# Shaping a minibinder against a Pseudomonas antitoxin

The starting design is a helical, 90-residue minibinder facing the C-terminal part of a Pseudomonas antitoxin, whose sequence here may represent one domain. All structures and binding outcomes are computational predictions, not assay results.

Target: MLSSIRDYQPGSQTSEDIWTSLKLPSRGTELFAHIHRGLPFTILDRIANELQVDSESVTKAIQVSTAKLRNRAKAGRFNASESDRLIALVIVYQEAIALFEDDAEAANKWMDSLVPGLDSKRPLEMLGTRVETAAVLDLIGRLERGVLA

Starting binder: MAEEIERFRSLPEETREKKAEEAAKAFAKEIEKAEDEEIRELLERAMKYFFIALLGMEDESMEEKVNELFEQLEEAGYGGLIEKLERILQ

The two are predicted to dock like this:
């Protein structure tokens, strides 16, 4: 009984979490396949809506130029590397939501705030490299569990 | 406490790390001693938002959250911890 219940992860089925809102799997090889195929272009507006920013802020965060954006709109999909950065943004945002105890307003504000622990950079500015993204996630983890952890 | 937090943000990174470590140890000592689960949770939440205010974001609502939690800590008898934190950040 309990092992069957654990296998189904009841919170992931009933929550309005960001993965459900984006119509994406939250983990595993299925998510990897979505990234390699390229996320549909329409995900841009969905992510922007979740973060309560304009779509330009999202495209800037993943470093997609205006010219590339027009090409992606025509193609209907982002490429794999752009999709990877979009997923990294979603992961960072999900961790920020958890940090602020599901206060989406605080998490949204934080994503675009100058963060002292990130050398006064905005989390939205730190998705261009894996090292920067890892630094953001590391800070969130430290804030969540205590600075010494 | 708002003035201390603002001063902290202007300090060199090495000094910020040292003061953050001292503050974290002060919280950890009180959390370790707390036997009441409600009190331990209050200390842990206060520590979380305190470091969010120091390192996570400059934001009035986060400072208000810290003030609210610190008032609860004072009511629970942790005024000494708060005074120590103020001295650490000075």
């Amino acid at each position: 009984m309990l092992s069957s219940i654990r296998d189904y992860q009841p919170g992931s089925q009933t929550s309005e979490d960001i993965w459900t809102s984006l119509k994406l799997p939250s983990r595993g090889t299925e998510l990897f396949a979505h990234i390699h195929r390229g996320l549909p272009f329409t995900i841009l507006d969905r992510i922007a809506n979740e973060l309560q920013v304009d779509s330009e802020s999202v495209t800037k965060a993943i470093q997609v130029s205006t010219a590339k954006l027009r090409n992606r709109a025509k193609a209907g999909r982002f490429n794999a590397s752009e999709s990877d950065r979009l997923i990294a943004l979603v992961i960072v945002y999900q961790e920020a939501i958890a940090l602020f105890e599901d206060d989406a307003e605080a998490a949204n504000k934080w994503m675009d705030s100058l963060v002292p622990g990130l050398d006064s950079k905005r989390p939205l500015e730190m998705l261009g490299t894996r090292v920067e993204t890892a630094a953001v996630l590391d800070l969130i983890g430290r804030l969540e569990r205590g600075v010494l952890a | 406490m708002a003035e201390e937090i603002e001063r902290f943000r202007s300090l060199p990174e090495e000094t910020r790390e040292k003061k953050a470590e001292e503050a974290a140890k002060a919280f950890a000592k009180e959390i370790e001693k707390a036997e009441d689960e409600e009190i331990r949770e209050l200390l842990e939440r206060a520590m979380k938002y305190f470091f969010i205010a120091l390192l996570g974001m400059e934001d009035e609502s986060m400072e208000e959250k810290v003030n609210e939690l610190f008032e609860q800590l004072e009511e629970a008898g942790y005024g000494g911890l708060i005074e120590k934190l103020e001295r650490i950040l000075q």

The binder's helix 3 lies across the target's Leu99, Phe100 and Glu101 and reaches Trp110 and Gly117. The following loop meets target Lys109, while helix 2 rests against the target's tail at Leu148.

Each trial alters the best binder so far, called the reference, and is discarded unless it improves on it. Changes come in pairs, so neither can be judged alone. Residues numbered above 90 always belong to the target.

## Helix 3 and the target's polar groups

Problem: How do Arg16→Val and Tyr49→Arg affect predicted affinity?

Solution: Predicted affinity falls sharply. Position 16 loses a faint contact with target Pro116. Arg49 replaces tyrosine's hydrogen bond and packing against Glu101 with a salt bridge, but binder Arg45 loses its own bridge there, and Met57 leaves Phe100. The two arginines may compete for one carboxylate.

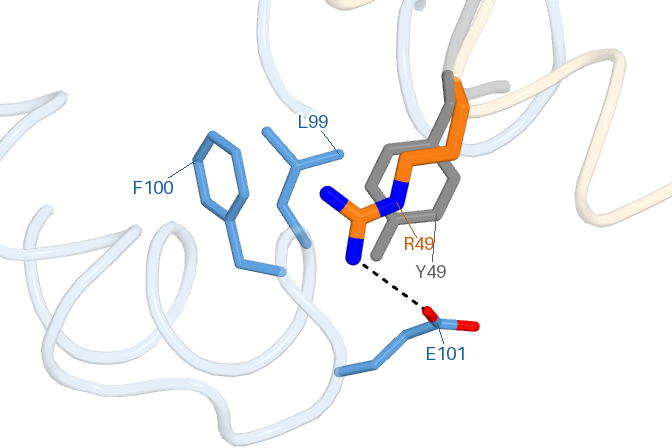
Tyr49→Arg beside target Leu99, Phe100 and Glu101, with the old side chain gray, the new one orange and target residues blue. Throughout, dashed lines are the polar contacts of just the one model drawn; some don't hold up in repeat predictions, and the text doesn't count them.

Problem: Are Met47→Arg and Glu71→Arg enhancing, neutral or detrimental?

Solution: Enhancing, by prediction, and both enter the reference. Met47 packed against target Gly146. Arg47 keeps that contact, adds packing with Arg145 and hydrogen-bonds to its backbone, which a methionine side chain cannot do. Position 71, in helix 4, makes no lasting target contact either way.

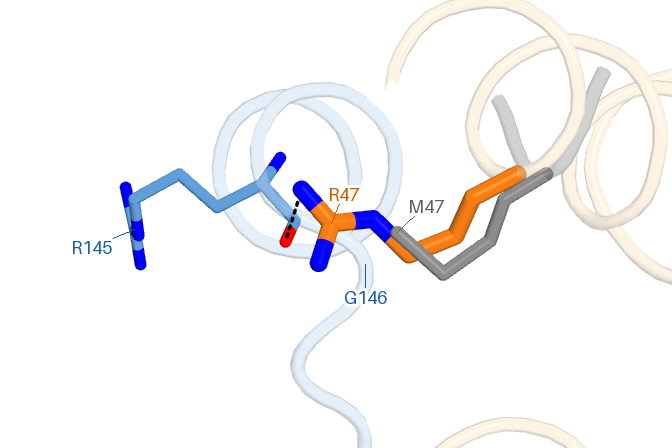
Met47→Arg next to target Arg145 and Gly146.

Problem: How does a variant with Tyr49→His and Ile52→Leu compare with the reference?

Solution: It is predicted to bind far more weakly. The shorter His49 only grazes target Glu101, losing the hydrogen bond. Leu52 keeps Leu99 and Phe100 but misses Leu143, and binder Met57 leaves Phe100. Side-chain shape may matter here as much as hydrophobicity.

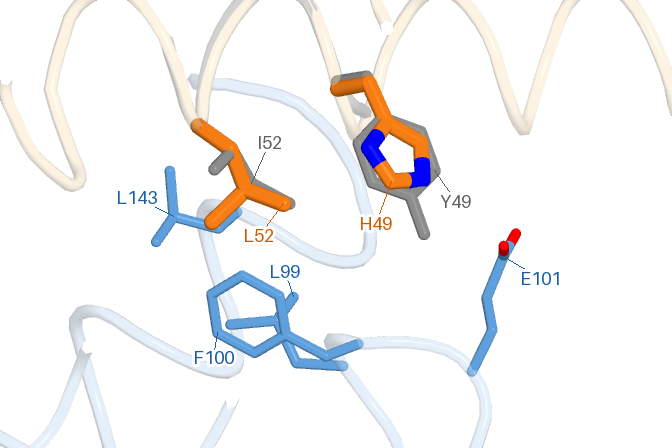
Ile52→Leu and Tyr49→His among target Leu99, Phe100, Glu101 and Leu143.

Problem: What happens to binding with Lys48→Arg and Asp59→Gln?

Solution: It is expected to go down. Arg48 keeps lysine's hydrogen bond to the target's Leu99 backbone but loses the Glu144 salt bridge and the packing against both. Neutral Gln59, in the binder's loop, gives up the bridge to Lys109. Either lost charge pair could contribute.

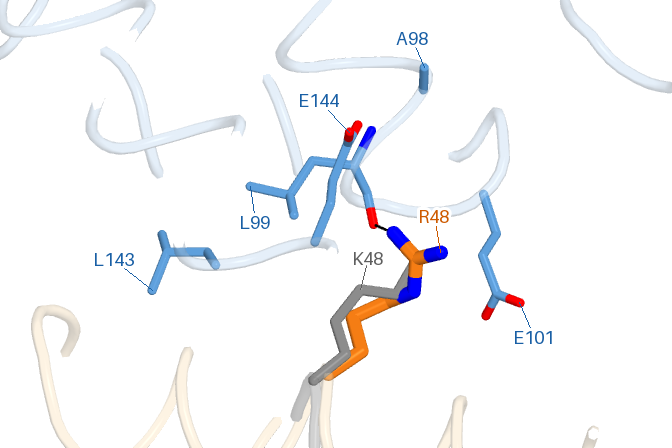
Lys48→Arg near target Leu99 and Glu144.

## Helices 2 and 3 around the target's tail

Problem: What do Glu17→Trp and Glu21→Arg do to affinity?

Solution: Predicted affinity increases, and both changes are kept. Neither helix 2 glutamate holds a steady target contact in the reference. Trp17 now lies against target Arg142, and Arg21 against Leu148. A broad ring suits arginine's long side chain, so the added packing plausibly helps.

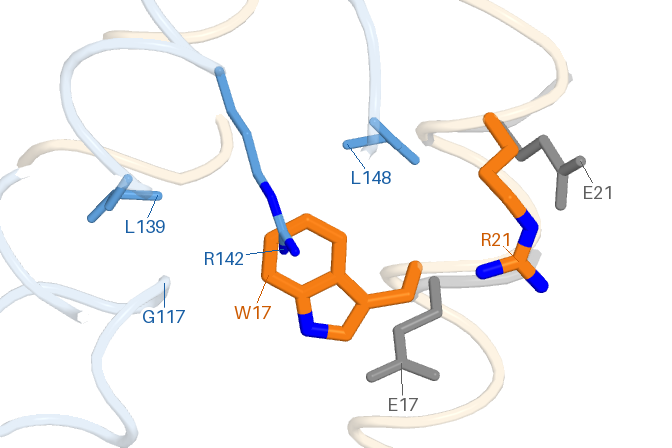
Glu17→Trp and Glu21→Arg with target Arg142 and Leu148.

Problem: Do Arg45→Trp and Asp59→Gly enhance the interface, leave it alone or harm it?

Solution: They are predicted to be strongly detrimental. Trp45, in helix 3, offers target Glu101 a hydrogen bond in place of a salt bridge, and Gly59 has no side chain to pair with Lys109. Binder Lys48 gains a bridge to Glu101, apparently without compensating.

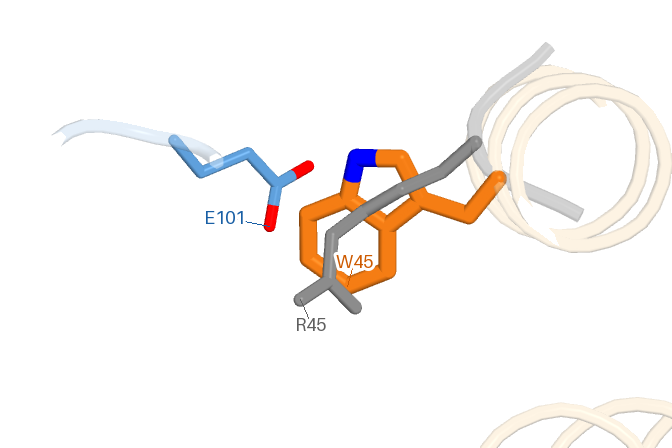
Arg45→Trp beside target Glu101.

Problem: With Ala24→Ser and Gln72→Glu, how tightly does the binder hold?

Solution: More tightly than the reference, the prediction says, so both carry forward. Ala24 only brushed target Gly146. Ser24 nestles against Gly146 and Val147 and hydrogen-bonds to the Val147 backbone, a natural job for a small hydroxyl side chain. Binder Trp17 gains Gly117 and Arg21 gains Val147, while position 72, in helix 4, remains without steady contact.

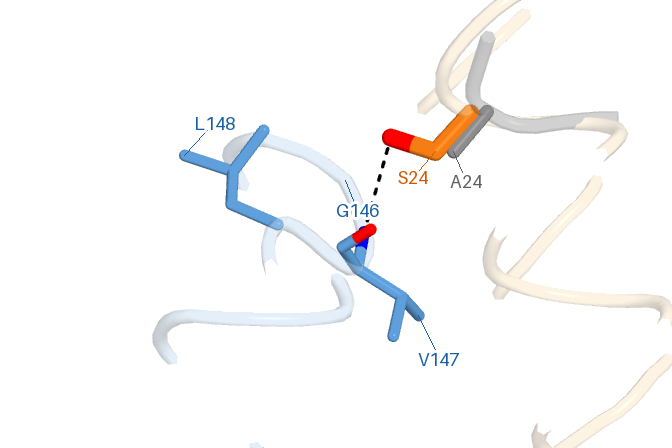
Ala24→Ser against target Gly146, Val147 and Leu148.

Problem: Where does binding go with Arg47→Ala and Phe51→Ser?

Solution: It is expected to drop steeply. Ala47 loses the hydrogen bond and packing at target Arg145. Phe51 spanned Leu143, Gly146 and Val147, whereas small, polar Ser51 reaches only Leu143. Together, the changes probably leave the tail poorly supported by helix 3.

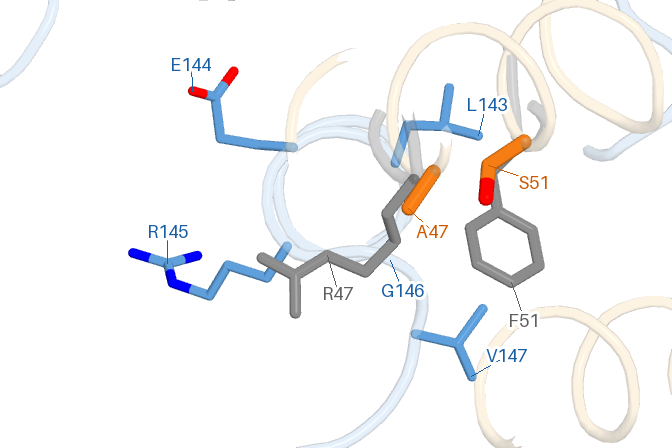
Phe51→Ser and Arg47→Ala along target Leu143 to Val147.

Problem: What is the effect of Trp17→Asp and Phe51→Ala on affinity?

Solution: Predicted affinity decreases greatly. Asp17 surrenders tryptophan's contacts with target Gly117, Arg142 and Val147, merely skimming Leu148. Ala51 touches Leu143 and Leu148 but loses Gly146 and Val147, and binder Ser24 loses its Val147 hydrogen bond. The rings may help hold the tail in place.

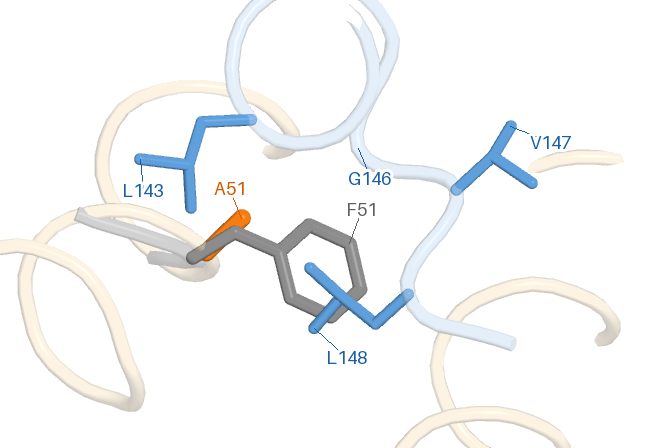
Phe51→Ala facing target Leu143, Gly146, Val147 and Leu148.

Problem: Do Lys48→His and Asp59→Glu count as enhancing, neutral or detrimental?

Solution: Strongly detrimental, as modelled. His48 keeps its hold on target Leu99 but, being shorter and mostly uncharged, loses Glu144. Glu59 preserves the Lys109 bridge and adds packing. The missing Glu144 bridge is a plausible cause, though helix 2 also sheds some packing.

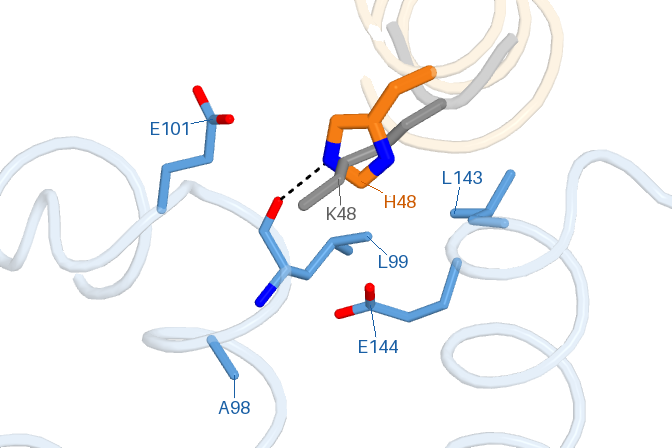
Lys48→His near target Leu99 and Glu144.

## The Gly117 loop and neighboring surfaces

Problem: How does binding with Arg45→Phe and Leu55→Asn compare with the reference?

Solution: It is predicted to be much weaker. Phe45 trades the Glu101 salt bridge for packing on that residue and target Ile5. Asn55, near the end of helix 3, keeps leucine's backbone hydrogen bond and packing with Gly117, but binder Trp17 loses Gly117 and Arg142. Both lost charge and disturbed packing could matter.

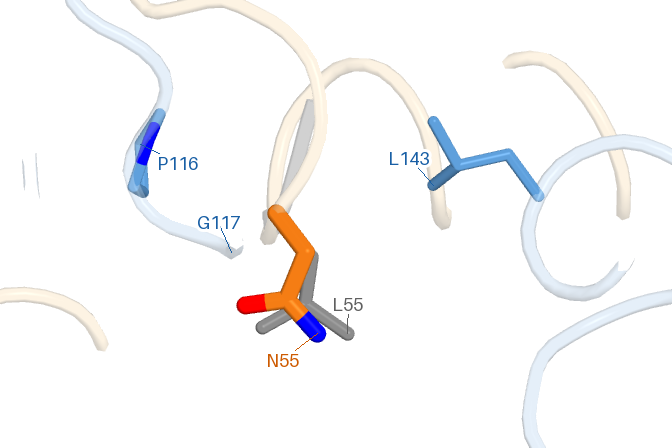
Leu55→Asn by target Pro116, Gly117 and Leu143, with the old binder laid onto the new pose.

Problem: What becomes of binding with Ile52→Pro and Leu55→Asn?

Solution: It is expected to fall a long way, and no reliable bound arrangement emerges. Ile52 sat against target Leu99, Phe100 and Leu143, and Leu55 against Gly117. Proline may distort helix 3, but there are no dependable new contacts to confirm this.

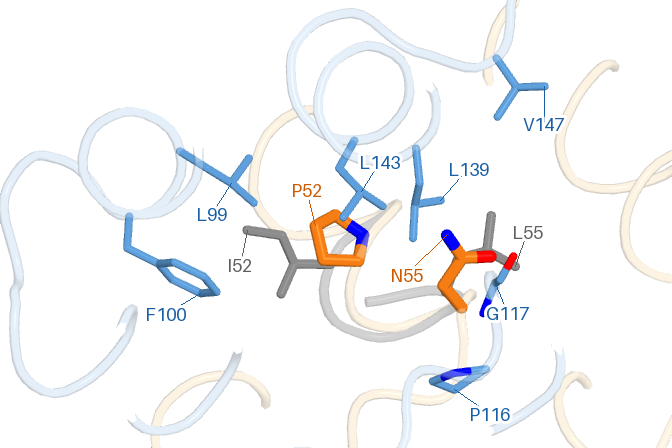
Leu55→Asn and Ile52→Pro near target Leu99, Phe100, Gly117 and Leu143, with the variant laid onto the earlier design's pose.

Problem: How does affinity respond to Ala20→Leu and Ser24→Arg?

Solution: Predicted affinity decreases substantially. Position 20 shifts from target Val147 to Leu148. Arg24 only grazes the tail, losing serine's backbone hydrogen bond, and binder Trp17 leaves Gly117 and Arg142. This face of helix 2 seems to have little room for bulk.

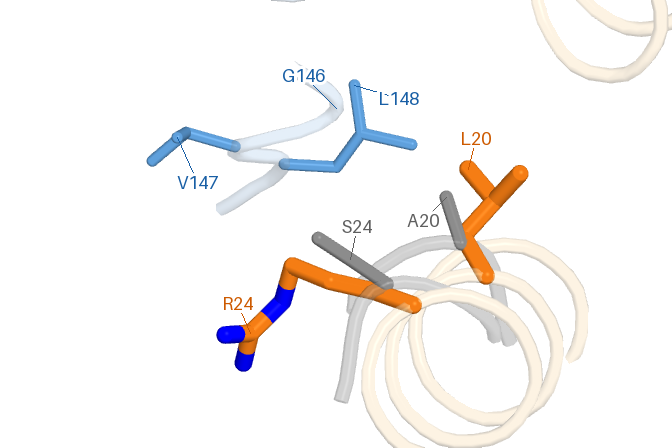
Ser24→Arg and Ala20→Leu beside target Gly146, Val147 and Leu148.

Problem: Is the pairing of Tyr49→Ala and Asp59→Glu helpful, neutral or harmful?

Solution: Very harmful, by prediction. Ala49 cannot reach target Glu101, and binder Arg45 loses its bridge there too. Glu59 maintains the Lys109 bridge, so suspicion falls on the missing tyrosine, although Glu59 has not been tried alone.

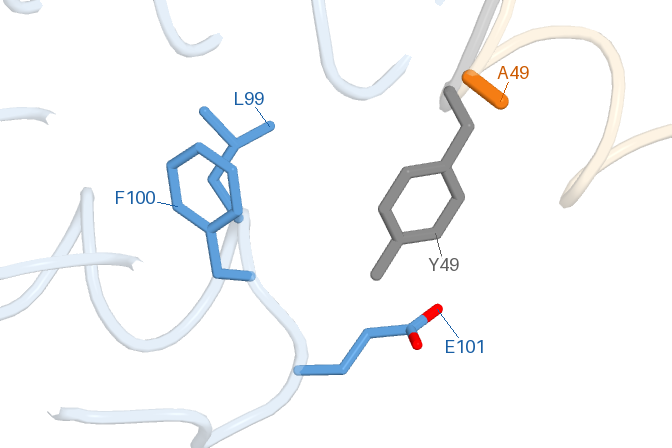
Tyr49→Ala opposite target Leu99, Phe100 and Glu101.

Problem: How does a binder carrying Arg16→His and Leu55→Glu measure up?

Solution: It is modelled to bind far more weakly than the reference. His16 loses a light touch on target Pro116. Glu55 forfeits the Gly117 backbone hydrogen bond and only skims the surroundings, including Leu139 and Leu143. A carboxylate probably suits this nonpolar patch poorly.

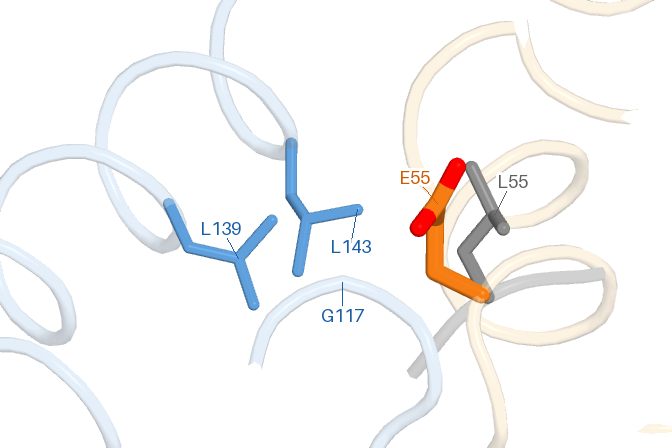
Leu55→Glu near target Gly117, Leu139 and Leu143, with the old binder laid onto the new pose.

Problem: What happens to binding with Arg9→His and Gly56→Phe?

Solution: It is expected to go down sharply. His9, in helix 1, loses a slight contact with target Pro116. Phe56 keeps the backbone hydrogen bond to Trp110 and adds packing on Val115, Gly117, Leu139 and Leu143. Those gains do not explain the result, but binder Trp17 loses Gly117 and Arg142, perhaps through crowding.

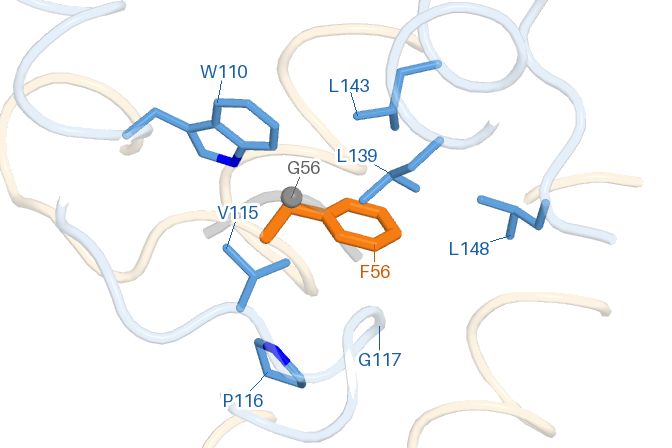
Gly56→Phe among target Trp110, Val115, Gly117, Leu139 and Leu143.

Problem: How do Leu55→Phe and Gly56→Arg affect affinity?

Solution: Predicted affinity falls heavily, and the binder shifts position. Phe55 rests on target Pro116, Gly117 and Leu148, and Arg56 on Lys109 and Trp110, but the backbone hydrogen bonds to Gly117 and Trp110 disappear. The extra bulk may prevent the backbones from meeting.

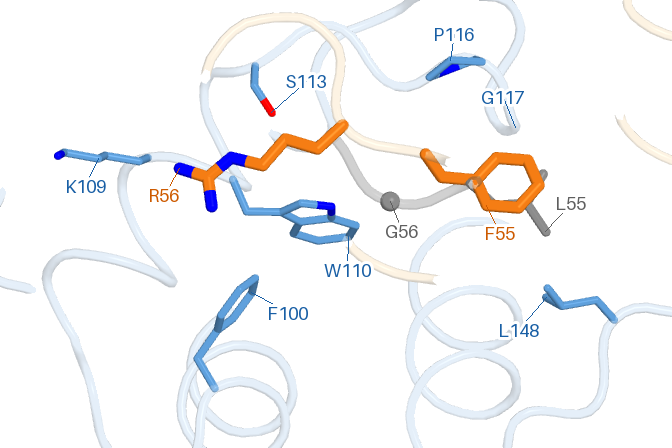
Leu55→Phe and Gly56→Arg near target Lys109, Trp110, Pro116, Gly117 and Leu148.

## The aromatic positions of helix 3

Problem: Are Tyr49→Trp and Phe51→Ala enhancing, neutral or detrimental?

Solution: Detrimental, as computed. Trp49 preserves the hydrogen bond and packing at target Glu101 and adds Phe100. Ala51 exchanges Leu143, Gly146 and Val147 for Leu148, and helix 2 loses packing on Val147. The missing phenylalanine is the likelier cause.

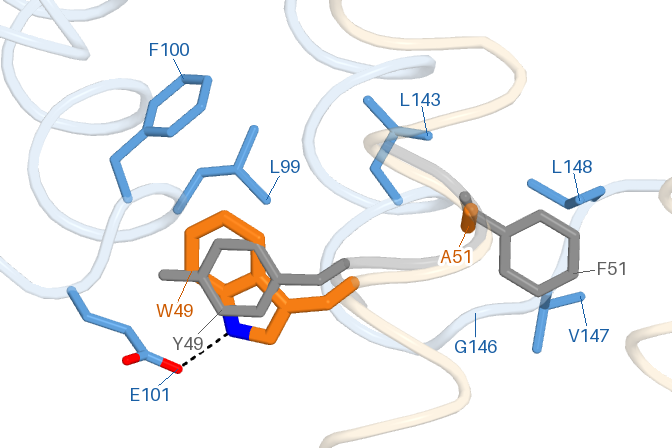
Tyr49→Trp and Phe51→Ala with target Phe100, Glu101, Leu143, Val147 and Leu148.

## What this target wants

The best design combines Glu17→Trp, Glu21→Arg, Ala24→Ser, Met47→Arg, Glu71→Arg and Gln72→Glu. It is predicted to bind far better than the starting design, with a confidently modelled interface.

Final binder: MAEEIERFRSLPEETRWKKAREASKAFAKEIEKAEDEEIRELLERARKYFFIALLGMEDESMEEKVNELFRELEEAGYGGLIEKLERILQ

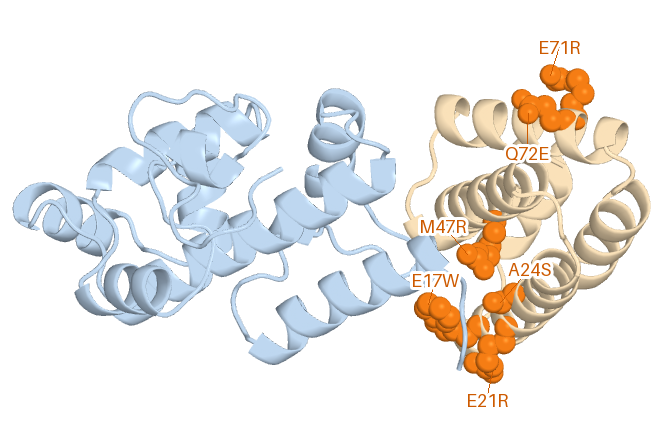
The final complex, with the target pale blue, the binder pale orange and side chains that differ from the start as orange spheres.

The predictions favor a nonpolar center on binder helix 3: Ile52 against target Leu99, Phe100 and Leu143, and Phe51 supporting the tail. Leu55 and Gly56 allow backbone hydrogen bonds to Gly117 and Trp110, while Met57 and Met62, never varied, cover Phe100.

Around that center, they favor well-placed polar partners: binder Arg45 and a hydrogen-bonding aromatic such as Tyr49 for target Glu101, Lys48 for Glu144, Asp59 for Lys109, and Arg47 for the Arg145 backbone. On helix 2, they favor a broad ring at 17, a long side chain at 21, and small residues at 20 and 24, with serine bonding to the Val147 backbone.

The same predictions argue against shrinking Phe51, placing proline at 52, making 55 polar, enlarging 24 or 56, and giving up salt bridges, although each of these was tried only alongside another change.